The binder covers a largely helical patch of its target, an endolysin. One stretch near the target's N-terminus is rich in alanine and other nonpolar residues, and a second mixes alanine with threonine, glutamate and lysine.

Target sequence: MATKKLGATASAVAAIAMAVGLAKPMEGYRGYVYRDPIGVLTYCYGETENAKAMQGKKFSETECAALLTKRMAHYAQGNEKCVPGYNSLPTPVQAAFDDFSYNVGNGAFCKSTAAKLLSAGKLREACGEFKKWIFAGGRPLPGLVHRRNLEEAMCLKGV

Starting binder, a 65-residue miniprotein: DEDREEARRVLKALKDLFKGAKGLSPEQRKIARKKLKKLEKEAEKGNINADAAEALFYMLIDAIN

Predicted starting complex, target first:
Amino acid sequence: MATKKLGATASAVAAIAMAVGLAKPMEGYRGYVYRDPIGVLTYCYGETENAKAMQGKKFSETECAALLTKRMAHYAQGNEKCVPGYNSLPTPVQAAFDDFSYNVGNGAFCKSTAAKLLSAGKLREACGEFKKWIFAGGRPLPGLVHRRNLEEAMCLKGV
Amino acid sequence: DEDREEARRVLKALKDLFKGAKGLSPEQRKIARKKLKKLEKEAEKGNINADAAEALFYMLIDAIN
């Protein structure tokens, strides 16, 4: 079979891969369940889904990386459901918002001004929305500021 | 070049999934390993079969719990 360049659907997979690369250093690897600074049970690369059931278990970096990729795909699919043509957006734009939704959830993304701007084709303006999302528990967090800056930089590569 | 970099990112995601896909049957694992090896050779050339990569990606996703 002759090799082919990635298409729109395969572009979504490429965007997920880019987002995983961004998320790994931001979340950091933990092979066990722990409580983050605000008390949320967390494991692997910032995974919180079903974390209570995972207490007492150990996970290799390999297992956590696979879980991160699976979960990133889940959040990318959630973004696609609320932004028409999401999978056809430039790969760096998708990757930035895939990471964003992994961090803040699809619900927050889908209600955001950024999602409305993407739906309206205003990609550069959407890239400017990350800087608004720096709070956790009512306090600005330097880690979120840093992550939003990386997401914005990635997003702008696509516009 | 951007095509080579993108192909490498896709390959890395597939490798991560394969290493963590504990739900594969022995036959599925053999098939997945062979497909991954073929995609790896293509990625070294800067191109991968997009349909094959996508199919393998979602097969591996289903094998992760």

All structures and effects on binding described here come from computation, not experiment. Each mutant carries one edit to the binder and is compared with the baseline, the best design up to that point.

## Mutant 1: position 10

Q: Is p.Val10Leu predicted to weaken binding?

A: Yes, the prediction is weaker binding. Val10, in the binder's first helix, rests against target Val13 and Ala14. Leucine keeps only Val13, and the binder settles differently, its Leu17 leaving target Ala66 and its Ala50 leaving target Leu6. The longer side chain seems to fit less well, and the edit is dropped.

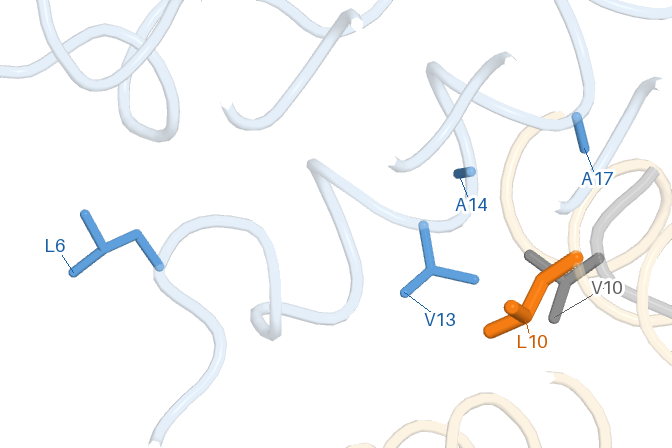
The p.Val10Leu edit, with the old side chain in gray, the new one in orange, and target Leu6, Val13, Ala14 and Ala17 in blue. Here and below, any dashes link polar atoms that lie close in one sampled model; only those that persist from model to model count as bonds in the text.

## Mutant 2: position 22

Q: True or false: with p.Lys22Val, modelled binding falls below the baseline.

A: False; it is predicted to bind about as well. The binder's loop residue Lys22 lies against target Glu63, which valine only grazes. Elsewhere, binder Glu54 gains a hydrogen bond to target Thr9. The lysine contact appears dispensable, but with no gain the baseline stands.

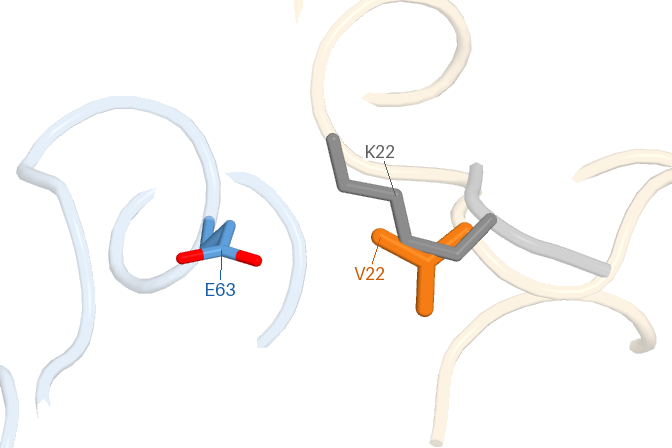
The p.Lys22Val edit beside target Glu63.

## Mutant 3: position 17

Q: What would you expect from p.Leu17Asn?

A: Expect much weaker binding. Leu17, in the binder's first helix, sits against target Ala66 and Thr69, and with asparagine no reliable bound arrangement emerges. A polar amide is probably a poor substitute for leucine against these small side chains. Leucine stays.

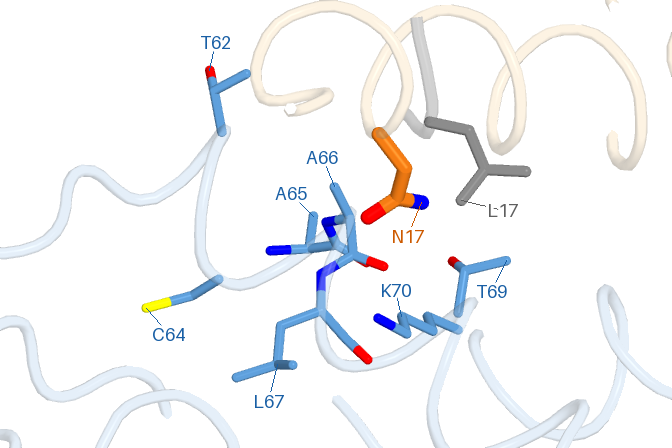
The p.Leu17Asn variant laid onto the earlier design's pose, near target Ala66, Thr69 and Lys70.

## Mutant 4: position 42

Q: What's the likely effect of p.Glu42Tyr?

A: Likely a large loss in binding. Glu42, in the binder's second helix, has no consistent contact with the target, yet the tyrosine version cannot be placed on it with confidence. The contacts do not explain this, and the edit is discarded.

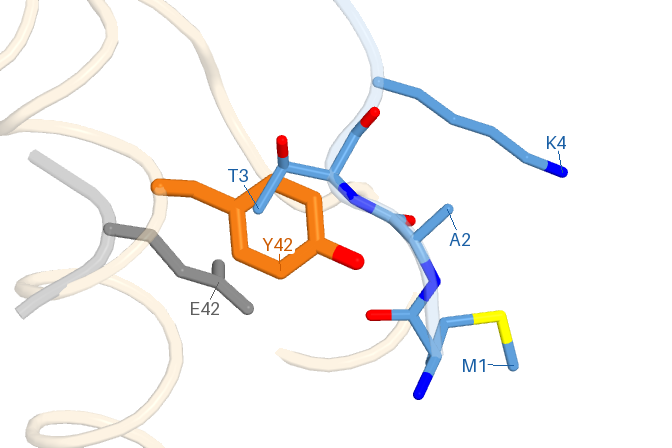
The p.Glu42Tyr variant superposed on the earlier design's pose, with target Met1 through Lys4.

## Mutant 5: position 38

Q: Does p.Lys38Leu disrupt the modelled association with the target?

A: Yes, the predicted disruption is severe. Lys38 is also in the binder's second helix, with no lasting hold on the target, and leucine leaves the complex poorly defined. Losing a charged residue might affect the binder's own fold, but no contact shows the cause. Lysine stays.

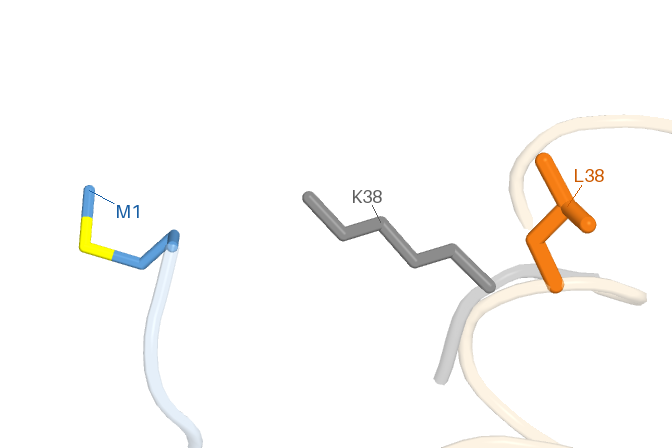
The p.Lys38Leu variant overlaid on the earlier design's pose, with target Met1.

## Mutant 6: position 48

Q: What's the predicted effect of p.Ile48Tyr on binding?

A: Positive, and strongly so. Ile48, in a binder loop, leans on target Leu6, whereas tyrosine makes no persistent contact. Binder Ala50 also leaves Leu6, while Glu54 and Tyr58 in the binder's third helix now reach target Val13. The benefit therefore seems indirect, perhaps from better seating of that helix against a nonpolar surface. This mutant becomes the baseline.

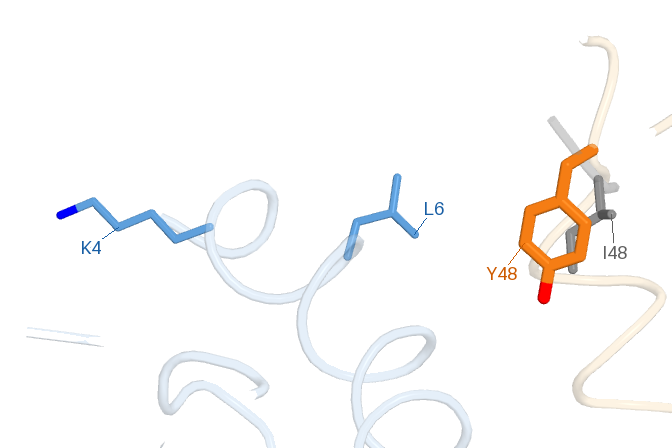
The p.Ile48Tyr edit with target Lys4 and Leu6.

## Mutant 7: position 10

Q: Does p.Val10Trp make for a weaker binder in the model?

A: Yes, a far weaker one, as modelled. Tryptophan keeps valine's contacts with target Val13 and Ala14 and adds Ala10. New contacts form elsewhere too, including a hydrogen bond from binder Glu6 to target Thr91. However, binder Glu54 and Tyr58 lose target Val13, and binder Asp16 loses target Ala65. The bulky ring plausibly displaces its neighbors, and it is not kept.

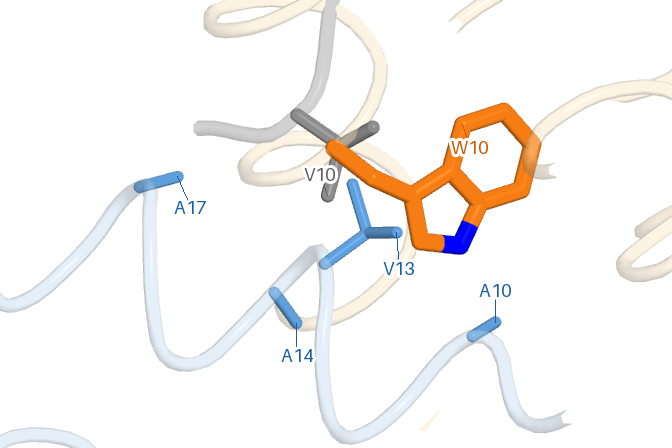
The p.Val10Trp edit among target Ala10, Val13, Ala14 and Ala17.

## Mutant 8: position 17

Q: True or false: with p.Leu17Ile, the design is predicted to bind less well than the baseline.

A: True, much less well by prediction. Isoleucine retains target Thr69 but loses Ala66, and neighboring binder Asp16 comes away from target Ala65. Isoleucine is as nonpolar as leucine but branches closer to the backbone. Taken with the asparagine result, this suggests that the site needs leucine's shape as well as its chemistry, so leucine remains.

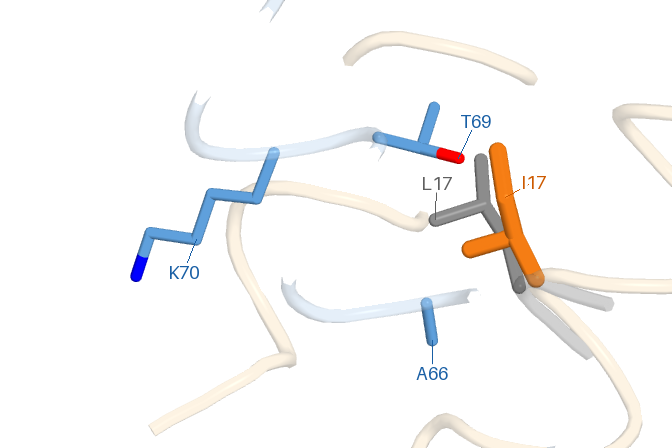
The p.Leu17Ile edit facing target Ala66, Thr69 and Lys70.

## Mutant 9: position 57

Q: What would you expect if p.Phe57Gln were applied?

A: Expect far weaker binding. From the binder's third helix, Phe57 bridges both target stretches, touching Val13 and Ile16 on one side and Thr69 and Ala73 on the other. With glutamine, no dependable binding arrangement is found. A flexible, polar side chain presumably cannot replace the ring's broad nonpolar face. Phenylalanine stays.

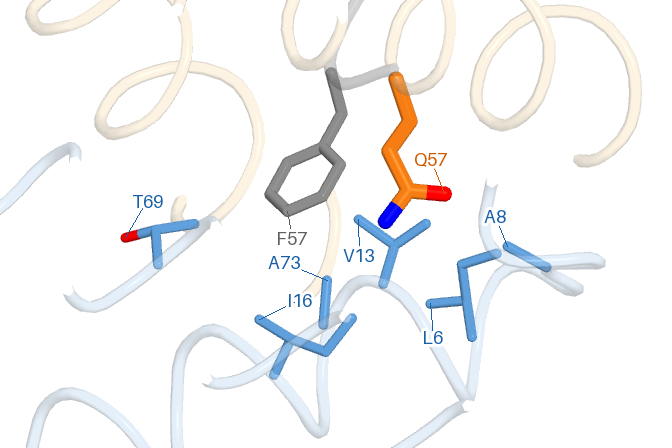
The p.Phe57Gln edit with target Val13, Ile16, Thr69 and Ala73.

## Mutant 10: position 10

Q: What's the likely effect of p.Val10Ile?

A: Likely a steep loss in binding. Isoleucine touches target Val13 and Ala14 just as valine does, so the contacts offer no explanation. One possibility is that even an extra methyl group crowds this spot. The baseline keeps valine.

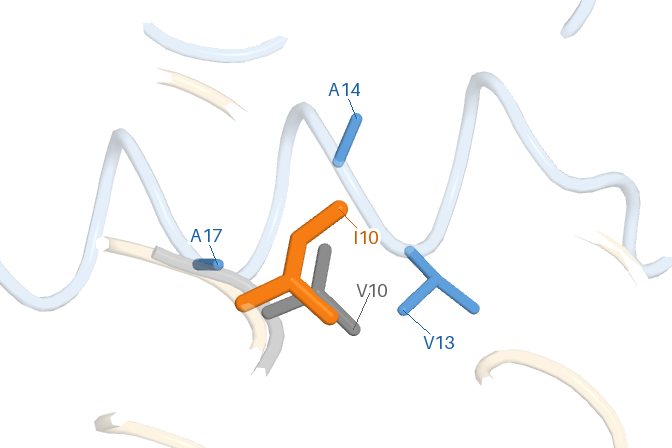
The p.Val10Ile edit beside target Val13, Ala14 and Ala17.

## Mutant 11: position 10

Q: Is p.Val10Gln predicted to disrupt association?

A: Yes, the modelled association suffers greatly. Glutamine holds on to target Ala14 but loses Val13, and brings a polar group to a nonpolar patch. Every replacement tried here is larger than valine and fares worse, which points to a tight space. This edit is set aside too.

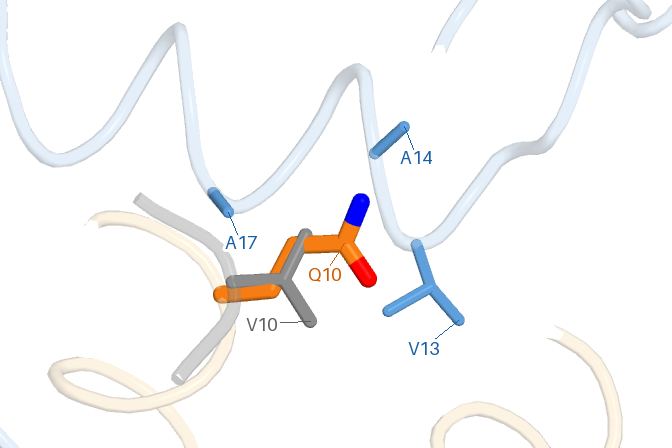
The p.Val10Gln edit with target Val13, Ala14 and Ala17.

## Mutant 12: position 19

Q: What's the computed effect of p.Lys19Arg on binding?

A: Neutral. In the binder's first helix, lysine and arginine both lie against target Thr62. Both are long and positively charged, which probably makes them interchangeable here. The baseline is unchanged.

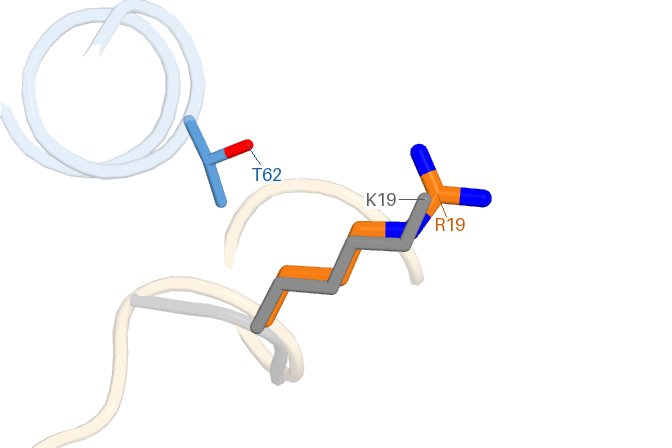
The p.Lys19Arg edit next to target Thr62.

## Mutant 13: position 64

Q: Is p.Ile64Phe expected to weaken binding?

A: No, predicted binding is about the same. Ile64, in the binder's C-terminal loop, touches target Lys70 and forms a backbone hydrogen bond with it. Phenylalanine spreads across target Ala66, Leu67 and Lys70 but lacks that bond. The gain and loss may cancel, and the edit is not adopted.

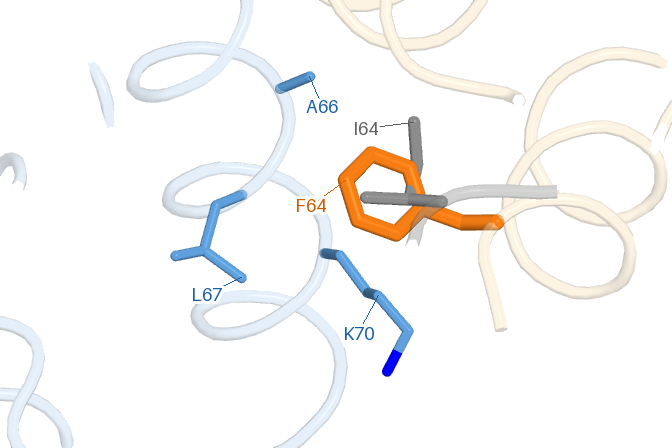
The p.Ile64Phe edit with target Ala66, Leu67 and Lys70.

## Mutant 14: position 9

Q: True or false: p.Arg9Glu lowers predicted binding.

A: True, it is computed to bind less well. Arg9, in the binder's first helix, rests on target Met18, and glutamate touches both Met18 and Ala17. Binder Glu6 also reaches target Thr91, and binder Lys12 is no longer close to the like-charged target Lys24. These changes look helpful and do not explain the loss, though glutamate may repel the binder's nearby acidic residues. Arginine stays.

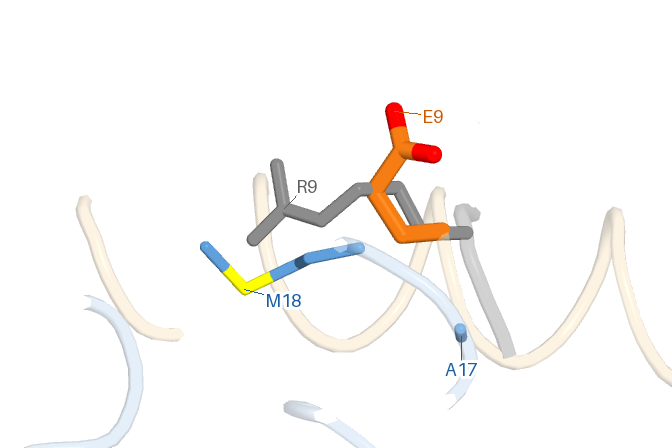
The p.Arg9Glu edit beside target Ala17 and Met18.

## Mutant 15: position 20

Q: What would you expect from p.Gly20His?

A: Expect stronger binding, probably. Gly20, in the binder's first helix, only brushes target Thr62 and Ala66. Histidine nestles against target Thr62, Glu63 and Ala66, hydrogen bonding to Thr62 and to the backbone of Glu63. Binder Asp16 loses its salt bridge to target Lys24, and binder Lys19 leaves Thr62. Filling the gap with a polar ring apparently outweighs those losses. This mutant, which retains Tyr48, becomes the baseline.

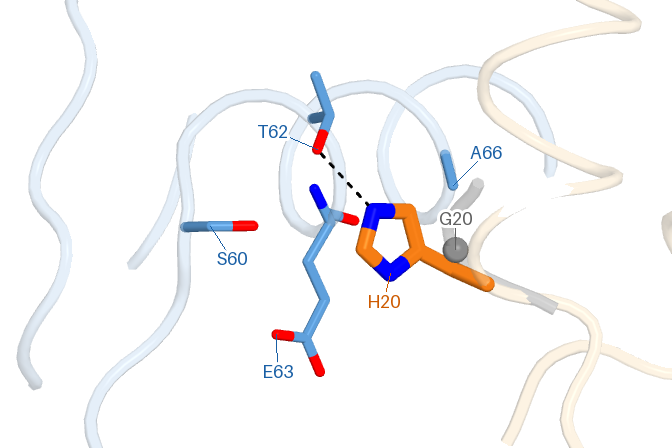
The p.Gly20His edit among target Ser60, Thr62, Glu63 and Ala66.

## Mutant 16: position 50

Q: What's the likely effect of p.Ala50Glu?

A: Likely no real change in binding. Ala50, in the binder's third helix, hardly reaches target Ala10, and glutamate finds no regular partner on the target. The charge can presumably stay in solvent at little cost. The baseline keeps alanine.

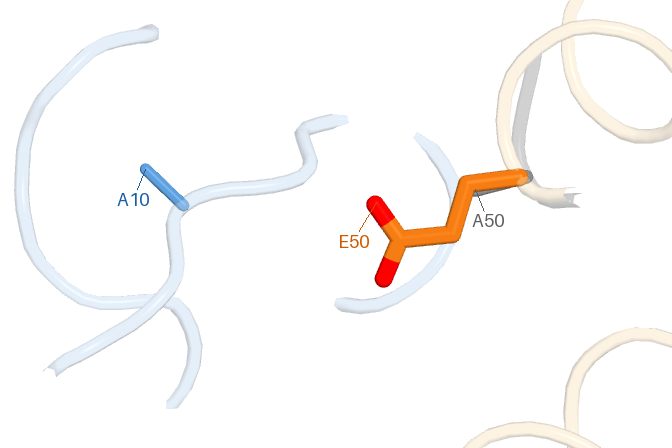
The p.Ala50Glu edit near target Ala10.

## Mutant 17: position 64

Q: Does p.Ile64Val disrupt the predicted association?

A: No, the modelled association is essentially unaffected. Valine preserves the contact and backbone hydrogen bond with target Lys70, and also touches Ala66. Together with the phenylalanine result, this suggests that the position accepts nonpolar side chains of varied size. Isoleucine is retained.

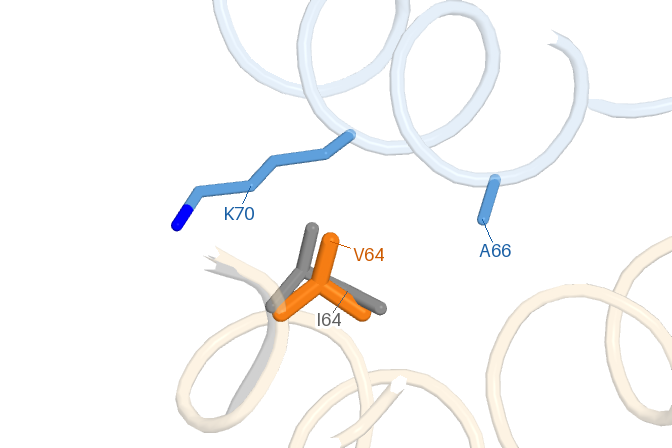
The p.Ile64Val edit with target Ala66 and Lys70.

## What the target wants

The best design overall is p.Gly20His/p.Ile48Tyr. It is predicted to bind far better than the starting binder, with a confidently modelled interface.

Final sequence: DEDREEARRVLKALKDLFKHAKGLSPEQRKIARKKLKKLEKEAEKGNYNADAAEALFYMLIDAIN

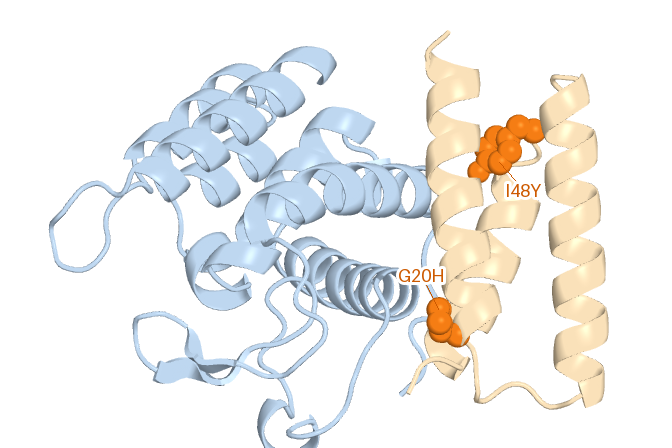
The final complex, with the target in pale blue, the binder in pale orange, and the side chains that differ from the start as orange spheres.

The predictions favor a closely fitted nonpolar core. On the binder, that means a small valine at position 10 against target Val13 and Ala14, leucine at 17 against target Ala66 and Thr69, and phenylalanine at 57 bridging the two target stretches.

Around that core, they favor histidine at binder position 20, where it can hydrogen bond with target Thr62 and the Glu63 backbone. They also favor tyrosine at 48, which makes no lasting contact itself but comes with binder Glu54 and Tyr58 meeting target Val13. Binder positions 19, 22, 50 and 64 tolerate the replacements tried, without a predicted gain.

The predictions argue against larger side chains at binder position 10, isoleucine at 17, polar amides anywhere in the core, and reversing the charge at 9. They also warn against swapping binder Lys38 for leucine or Glu42 for tyrosine, although neither holds the target directly. Touching more of the target is no guarantee of better predicted binding, and even a conservative edit in the core can be costly.